A nanobody against a DUF7054 domain-containing protein

A lysine on a helix of the target, a DUF7054 domain-containing protein, marked the binding site, hydrogen-bonding to the backbone of the starting nanobody. Beside the helix lay a strand and some charged loop residues. All structures here were computer models, and all effects on binding were predicted by scoring them rather than measured.

Target sequence: MGGTVSTPQTDKFPLDTTESNDSLLRPSKLLLNVSIENTLGAIQVLMLPEDTVGQLVKVALMTYDKEKRRPLLKDTDPNRYQLHYSPFTLESLKVSEKLKNLGSRNFFLCSKPSSI

Starting nanobody: QLQLVESGGGLVQAGGSLRLSCTASGFASSMGWFRQGPGKEREFVASINGILDTTYYADSVKGRFTISRDNAKNTLYLQMNSLKSEDTAVYYCAATKLTISRGPLEEELVDYWGKGTRVTVSS

This is the structural model for those sequences.
């Protein structure tokens, strides 16, 4: 079965009193850039604010593979990778974190350290 | 740039079937079909996400139309069954380079359009 487009729309409606102050400023989709360690050219993807870091890692790796980019990645298993705000940050982002909560549109994807 | 060439349009009687094809000259991340009937605005018909291969359909065609893609040939298909007179339109192949994680191909995101193929459904 194919997907159904529910044309959504809500309107319009006048301000929904239950929304946060920032909800009107958030786009319905997020245009993100993911740079993969030891590769050229960022992967650009359009994600939903409710998507997670883990989903972004998967989409970025699949996009790289499907675009047949070089060099080939040694492994495309998302569990072998972690996402950071930049190549210069030591801490990786939590896999379950929602993209809307991150405050950046640019990320760096690298292999997990071999030890812990 | 990416070129899209549609084929398969024609005249068909109501209740009949028709298969449209769209060949792309290179990789496109998401592809889909839009249509424009006489005197109407162009509207979304169906799309397929190039990464997850998920499909999306307008409510007016759901259950009657099936979109599919052959990535090795860069070719998009639309199988149209149980055709109705309101399906009469010029059908346009559409594509974007931007990867979309989920959701239908929105017209505003289309980077490339085909020239269209005409489908006429007679009573």
């Amino acid at each position: 079965m194919g997907g159904t487009v529910s044309t959504p729309q809500t309107d319009k409606f006048p301000l929904d009193t239950t929304e946060s102050n920032d909800s009107l400023l958030r786009p319905s989709k997020l245009l993100l850039n993911v740079s993969i360690e030891n590769t050229l050219g960022a992967i650009q993807v359009l994600m939903l604010p409710e998507d997670t870091v883990g989903q972004l890692v998967k989409v970025a790796l699949m996009t790289y593979d499907k675009e047949k980019r070089r060099p080939l990645l040694k492994d495309t298993d998302p569990n072998r990778y972690q996402l950071h705000y930049s190549p210069f940050t030591l801490e990786s982002l939590k896999v379950s974190e929602k993209l809307k909560n991150l405050g950046s549109r640019n990320f760096f994807l690298c292999s997990k350290p071999s030890s812990i | 740039q990416l070129q899209l060439v549609e084929s398969g349009g024609g005249l068909v009687q109501a209740g009949g079937s028709l298969r449209l094809s769209c060949t792309a000259s290179g990789f496109a991340s998401s592809m889909g079909w839009f249509r424009q009937g006489p005197g109407k605005e162009r509207e979304f018909v169906a799309s397929i996400n190039g990464i997850l291969d998920t499909t999306y359909y307008a409510d007016s065609v759901k259950g009657r139309f099936t979109i599919s893609r052959d990535n090795a040939k860069n070719t998009l298909y639309l199988q149209m069954n149980s055709l109705k007179s309101e399906d009469t339109a010029v059908y346009y192949c559409a594509a974007t380079k931007l990867t979309i994680s989920r959701g239908p191909l929105e017209e505003e995101l289309v980077d490339y359009w085909g020239k269209g193929t005409r489908v006429t459904v007679s009573s």

Numbering is sequential along each chain and follows no antibody scheme. In the binder's CDR2 loop, Gly50, Ile51 and Leu52 met the helix around target Met62, Thr63 and that lysine, Lys66. In CDR3, binder residues 98 to 101 ran along the target strand, while Arg102 and Glu106 formed salt bridges with target Asp51 and Lys29, respectively.

The first candidate combined Phe27→Met, Tyr56→Arg, Leu98→Phe and Arg102→Pro, and was inferior to the start by the score. Binder Phe27 had touched target Glu67, Leu98 had lain against the strand, and Tyr56 had lacked a steady partner. Proline could not keep arginine's salt bridge, but the candidate had no reliable placement, and no single swap could be blamed.

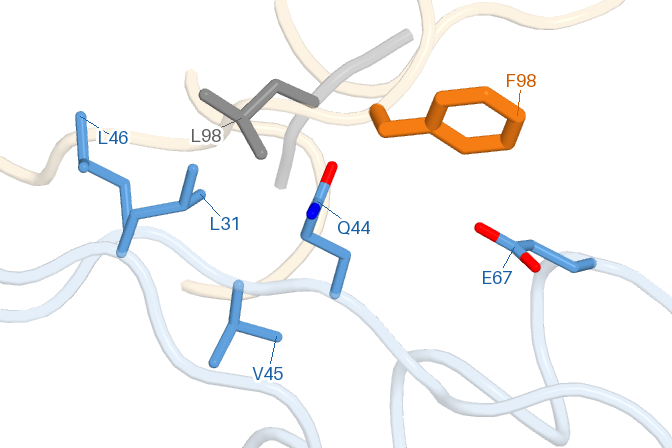
Leu98→Phe laid onto the earlier pose near target Leu31, Gln44, Val45 and Leu46, with the old side chain gray, the new one orange and target residues blue. In every panel, a dashed line is a polar contact in that particular model; a bond that most other predictions lack is treated as absent in the text.

Asp53→Tyr, tried alone, was inferior to the start by the score. The binder's aspartate had only grazed target Lys66, and with tyrosine the model found no dependable binding position. A negative charge near that lysine may have mattered despite the faint contact.

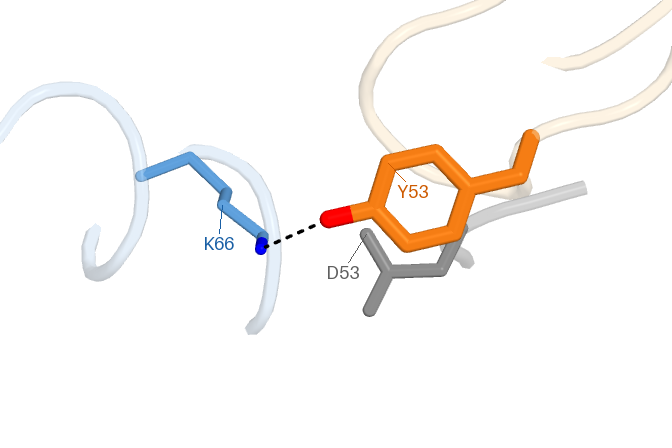
Asp53→Tyr beside target Lys66.

Asp53→Trp also proved inferior by the score. Tryptophan likewise put a large neutral ring in place of the acid near target Lys66 and left the docking uncertain. Lost charge or added bulk could have explained both results.

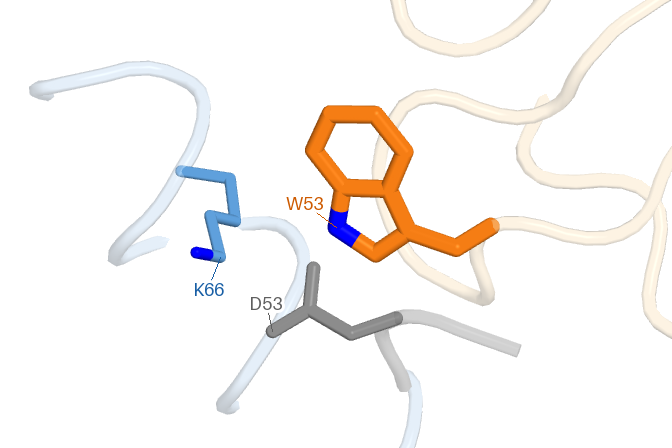
Asp53→Trp beside target Lys66.

With Leu98→Thr, the candidate was inferior to the start by the score. Binder Leu98 had nestled among target Leu31, Gln44, Val45 and Leu46. The shorter, more polar threonine probably covered this largely hydrophobic patch less well, though its contacts could not be established.

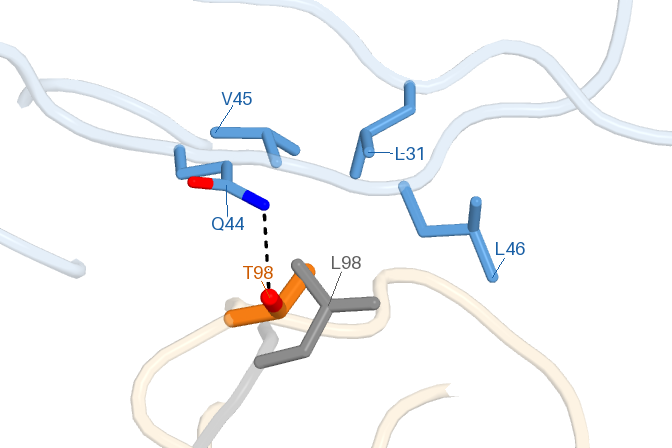
Leu98→Thr among target Leu31, Gln44, Val45 and Leu46.

The swap Ile51→Gln came out inferior by the score. Binder Ile51 had rested against target Met62, Thr63 and Lys66, whereas glutamine gave no trustworthy complex. Its amide may have been costly to bury against methionine and the hydrocarbon stem of lysine.

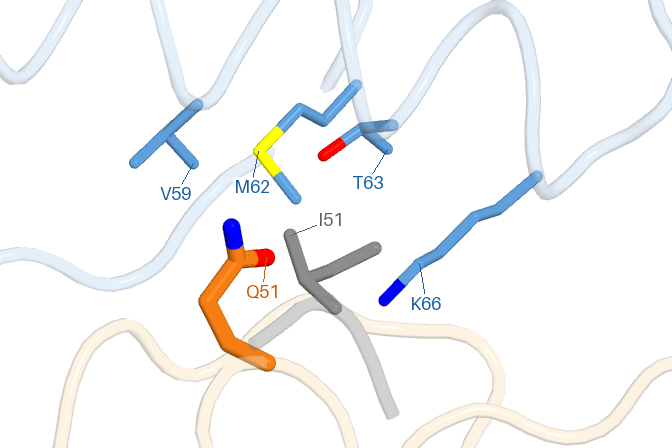
Ile51→Gln facing target Val59, Met62, Thr63 and Lys66.

By the score, Ile51→Ser was inferior to the start as well. Serine offered little nonpolar surface to replace isoleucine's against the helix, and the binder's placement was again unclear. Together, the long and short polar replacements suggested a need for hydrophobic character here.

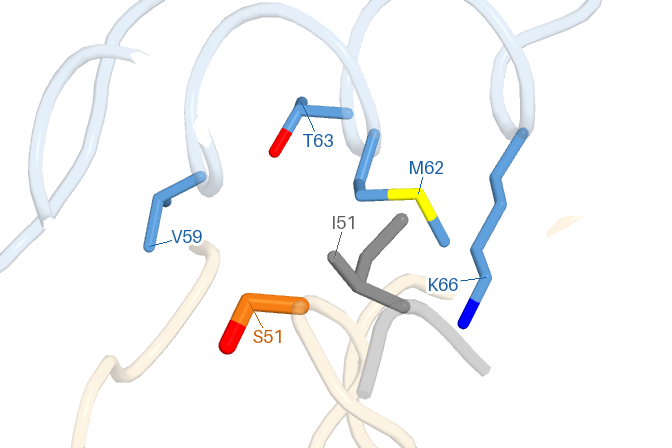
Ile51→Ser facing target Val59, Met62, Thr63 and Lys66.

Gly103→Glu, in CDR3, yielded a candidate inferior by the score. The glycine had made no lasting contact and the variant could not be placed reliably, so contacts did not explain the result. The loop may have needed glycine's backbone freedom.

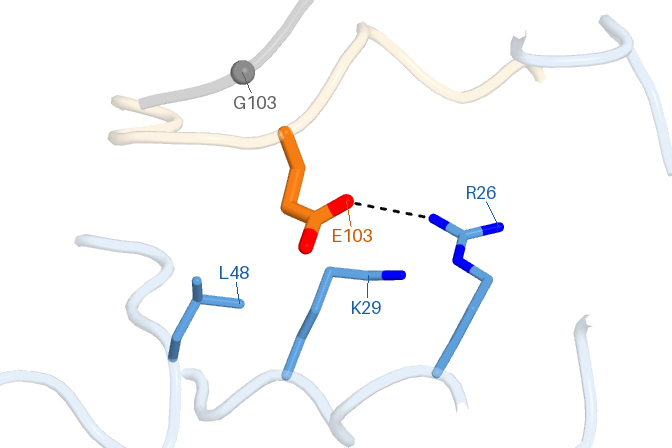
Gly103→Glu near target Arg26, Lys29 and Leu48.

The swap Ile51→Leu was far superior to the start by the score. Leucine kept the contact with target Met62 and the backbone hydrogen bond to Lys66, but its side chain reached Val59 in place of Thr63 and Lys66. Binder Thr99 also settled against target Thr63. Branching farther from the backbone apparently suited the helix in this setting, and the candidate became the best design so far.

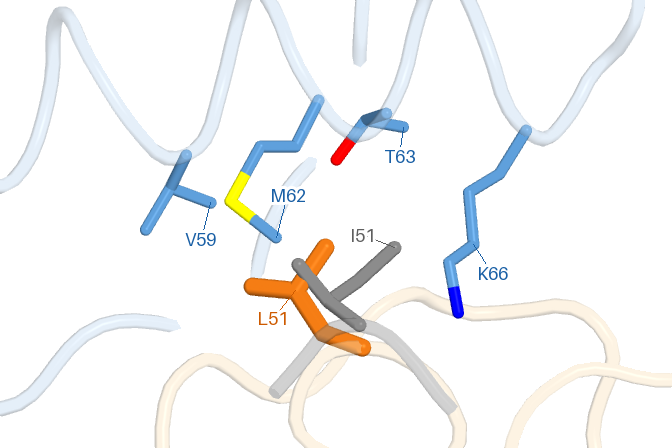
Ile51→Leu facing target Val59, Met62, Thr63 and Lys66.

Built on that design, Gly50→Tyr, Leu51→Phe, Ile100→Met and Arg102→Trp were together far inferior by the score. Rings replaced the binder's Gly50 and Leu51 at the helix, methionine replaced the isoleucine touching target Leu46, and the charge pairing with target Asp51 was removed. No credible arrangement emerged, perhaps owing to crowding or the missing charge.

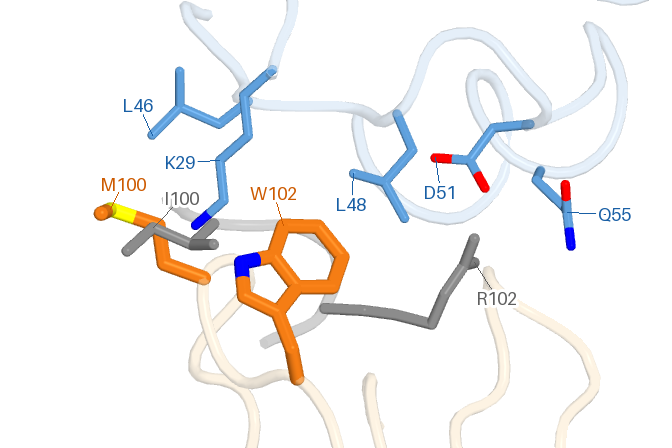
Arg102→Trp and Ile100→Met near target Lys29, Leu46, Leu48 and Asp51.

Pairing Leu51→Ile with Ser101→Ala gave a candidate far inferior to the Leu51 design by the score. Isoleucine touched target Met62 and Lys66 but lacked the backbone hydrogen bond. Alanine kept the backbone pairing with target Leu46 and the contact with Met47, and reached Val59, but gave up serine's side-chain hydrogen bond to Leu46. The losses seemingly outweighed a new salt bridge from binder Glu106 to target Arg26.

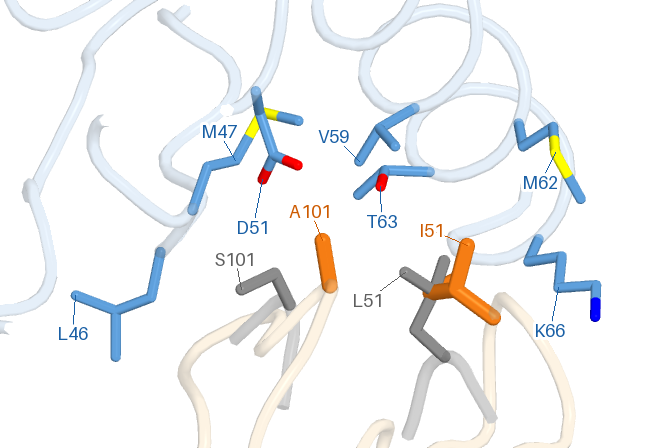
Ser101→Ala and Leu51→Ile with target Leu46, Met47, Val59, Met62 and Lys66.

Gly50→Asn with Leu98→Ile was inferior by the score. Binder Asn50 retained the backbone bond to target Lys66, and Thr99 gained one with target Gln44. However, binder residues 98 and 109 both lost touch with target Leu46, and uncovering that hydrophobic side chain may have been the cost here.

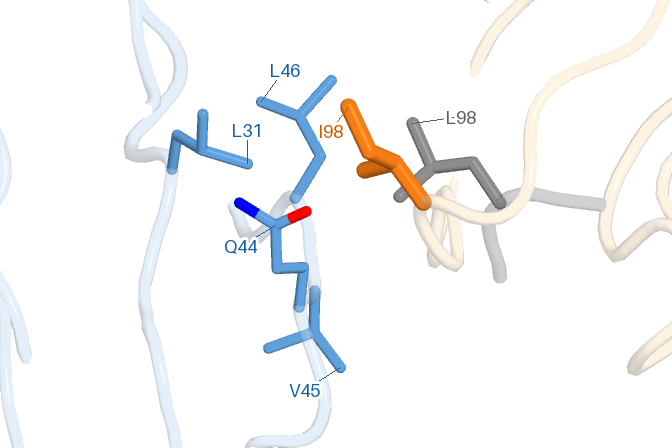
Leu98→Ile among target Leu31, Gln44, Val45 and Leu46.

A candidate carrying Leu51→Trp and Lys97→Arg was far inferior by the score. Binder Leu51 had fitted against target Val59 and Met62, while Lys97 had merely brushed target Glu67. Tryptophan was plausibly too large for the spot, but the modelled complex was too uncertain to confirm it.

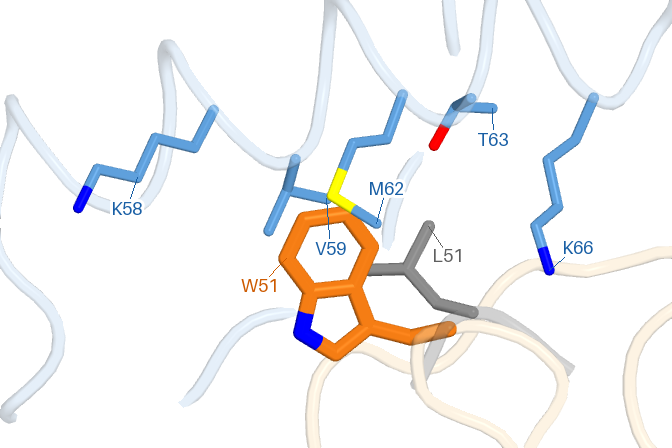
Leu51→Trp laid onto the earlier pose near target Val59, Met62, Thr63 and Lys66.

On its own, Ser101→Lys was far inferior by the score. The binder's serine had sat against target Met47, bonding to Leu46 through both backbone and hydroxyl. Lysine left the binder without a settled position, probably because a long, charged side chain could not fit so close to the strand.

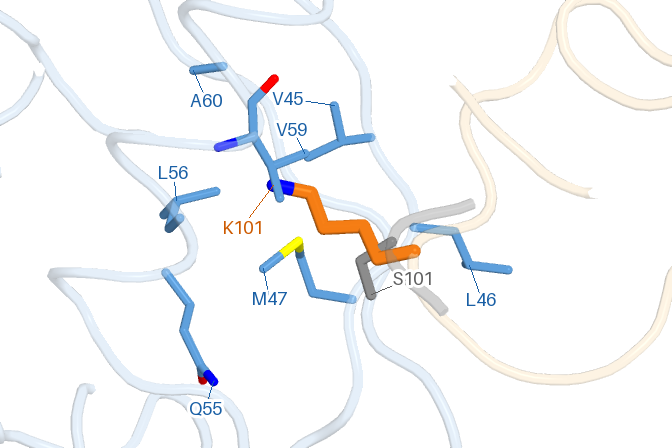
Ser101→Lys laid onto the earlier pose near target Leu46, Met47, Gln55 and Val59.

Gly50→Asn, Leu51→Ile, Ser101→Ala and Pro104→Gly together were far superior to the Leu51 design by the score. Binder Ile51 lay against target Met62, Thr63 and Lys66 with its backbone bond intact, and Ala101 touched target Met47 and Val59. Binder Leu52 gained contact with target Met62, and Asp53 formed a salt bridge with Lys66. In exchange, Asn50 only skimmed that lysine, Leu98 left target Leu31 and Val45, and Thr99 lost its packing against target Thr63.

Because the swaps at 51 and 101 had been far inferior as a pair, the difference lay in adding Asn50, Gly104 or both. Position 104 had no steady partner before or after, so a change in loop shape seemed likely. All four swaps were carried forward in the best design so far.

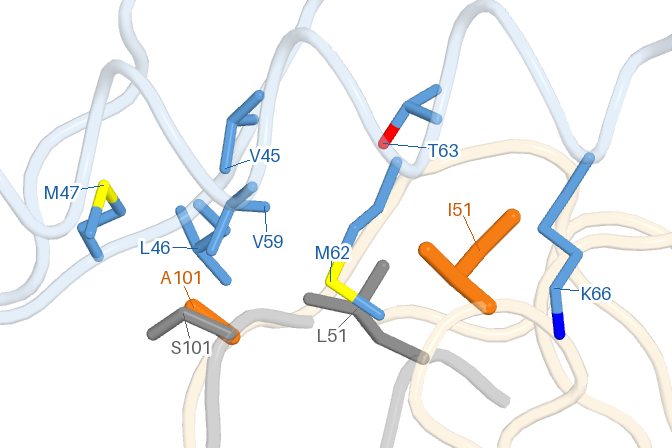
Ser101→Ala and Leu51→Ile with target Met47, Val59, Met62, Thr63 and Lys66.

Against this design, Asn50→Ser, Ala101→Ser, Arg102→Ser and Gly104→Pro were far inferior by the score. Binder Ser101 and Ser102 hydrogen-bonded to target Asp51, but the salt bridge disappeared, as did contacts with target Leu48, Val59 and Gln44. Neither Ser50 nor Pro104 engaged the target steadily. Hydroxyls may have been poor substitutes for arginine's charge and reach.

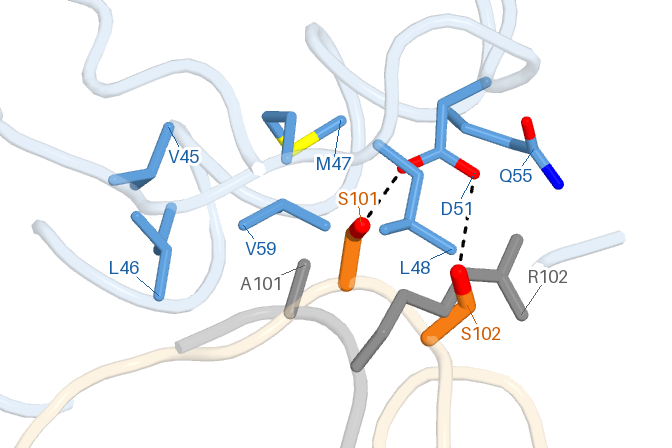
Ala101→Ser and Arg102→Ser near target Met47, Leu48, Asp51 and Val59.

The combination of Phe27→Asp, Thr99→Lys, Arg102→Phe and Leu109→Phe was also far inferior by the score. Binder Lys99 formed a salt bridge with target Glu67 but approached the like-charged Arg69. Both new phenylalanines leaned on target Lys29 and Leu46, while the bridge to target Asp51 vanished. The binder shifted, and its residues 27, 51 and 52 lost helix contacts, for which the new packing apparently did not compensate.

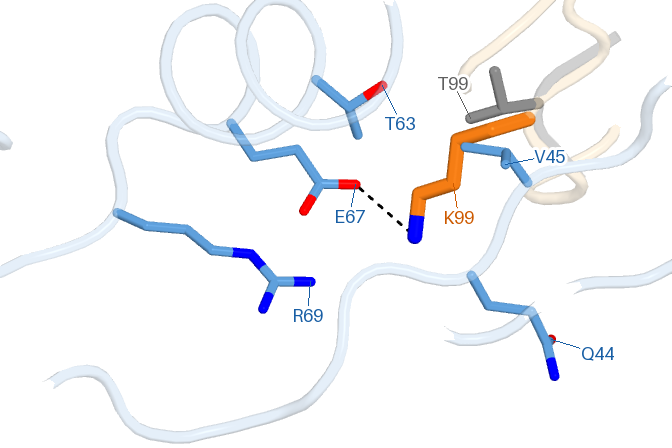
Thr99→Lys near target Val45, Thr63, Glu67 and Arg69, with the old binder laid onto the new pose.

By the score, Thr99→Ser with Glu108→Phe was far inferior. Binder Ser99 preserved threonine's contacts with target Val45, Leu46 and Thr63, and Phe108 reached target Phe13 and Pro14. The contacts gave no clear reason for the drop, though threonine's methyl group or the acid near target Arg26 might have mattered.

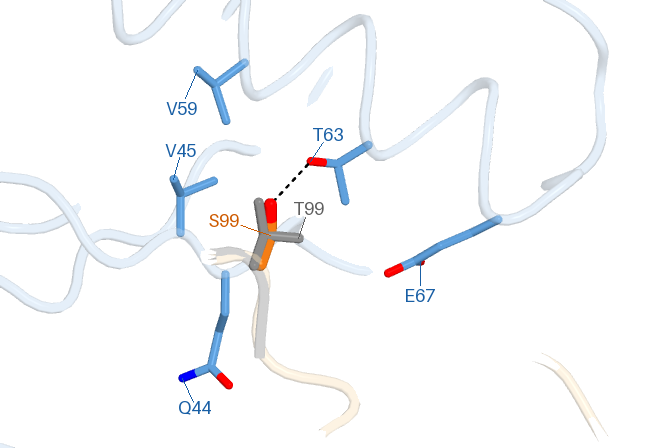
Thr99→Ser near target Gln44, Val45 and Thr63.

Phe27→Val, Asp53→Glu, Lys97→Arg and Arg102→Asp made a candidate far inferior by the score. The binder moved, its residues 27, 53 and 97 lacked steady partners, and Thr99 lost its hydrogen bond to target Thr63. Binder Asp102 still touched target Leu48, but the salt bridges to target Lys66 and Asp51 were gone. Reversing the charge near an acid probably contributed.

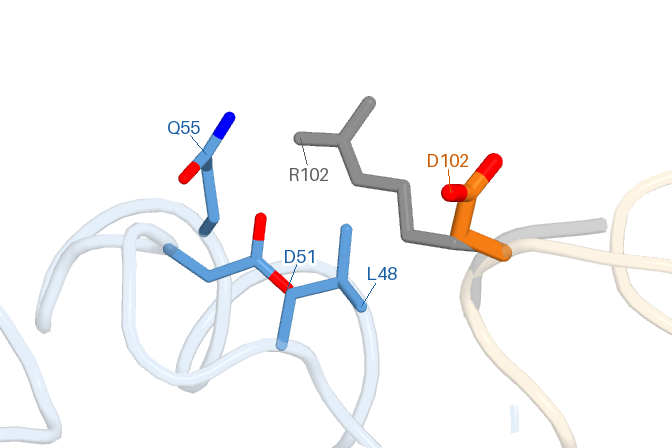
Arg102→Asp near target Leu48, Asp51 and Gln55.

Leu52→Met with Leu98→Ile was superior by the score to the best design so far, and both swaps were kept. Binder Met52 stayed against target Met62, Ile98 traded target Leu46 for Leu31, and Thr99 added a backbone bond with target Gln44. Unlike in the earlier Ile98 candidate, binder Leu109 still covered target Leu46. Isoleucine favors extended backbones and may have helped lengthen the strand pairing, although neither swap was tested alone.

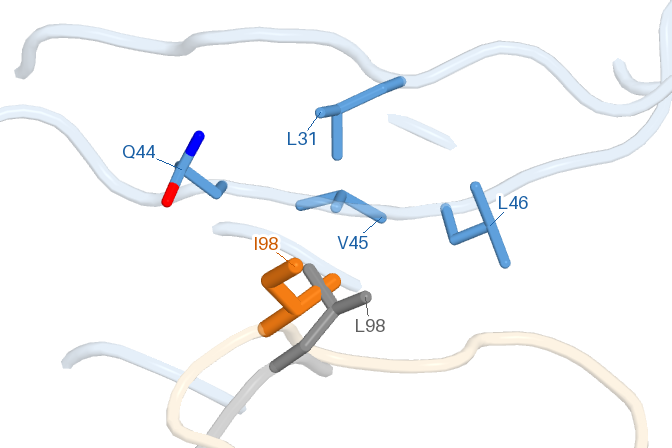
Leu98→Ile beside target Leu31, Gln44, Val45 and Leu46.

That candidate was the best overall, far superior to the start by the score and with a confidently predicted interface. It differed from the start by Gly50→Asn, Leu52→Met, Leu98→Ile, Ser101→Ala and Pro104→Gly.

Final nanobody: QLQLVESGGGLVQAGGSLRLSCTASGFASSMGWFRQGPGKEREFVASINNIMDTTYYADSVKGRFTISRDNAKNTLYLQMNSLKSEDTAVYYCAATKITIARGGLEEELVDYWGKGTRVTVSS

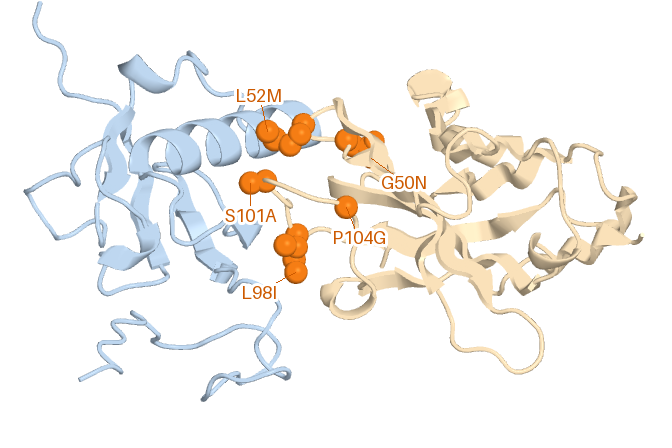
The whole final complex, with the target pale blue, the binder pale orange and side chains that differ from the start as orange spheres.

The predictions favored a binder that paired its CDR3 backbone with target Gln44 and Leu46 while covering the helix with CDR2. Along the strand, this meant a branched hydrophobic residue at binder position 98, threonine at 99, a small side chain at 101 and Leu109 over target Leu46. At the helix, it meant leucine or isoleucine at binder position 51, depending on the other loop residues, a hydrophobic residue at 52 against target Met62, and Phe27 beside target Lys66 and Glu67. Around this core, binder Asp53, Arg102 and Glu106 complemented the charges of target Lys66, Asp51 and Lys29, respectively.

The predictions disfavored polar side chains at binder positions 51 and 98, rings at 53, lysine at 101 and glutamate at 103. They also went against every candidate that put a ring at 51 or replaced Phe27, Thr99 or Arg102, although those swaps were only tried alongside others.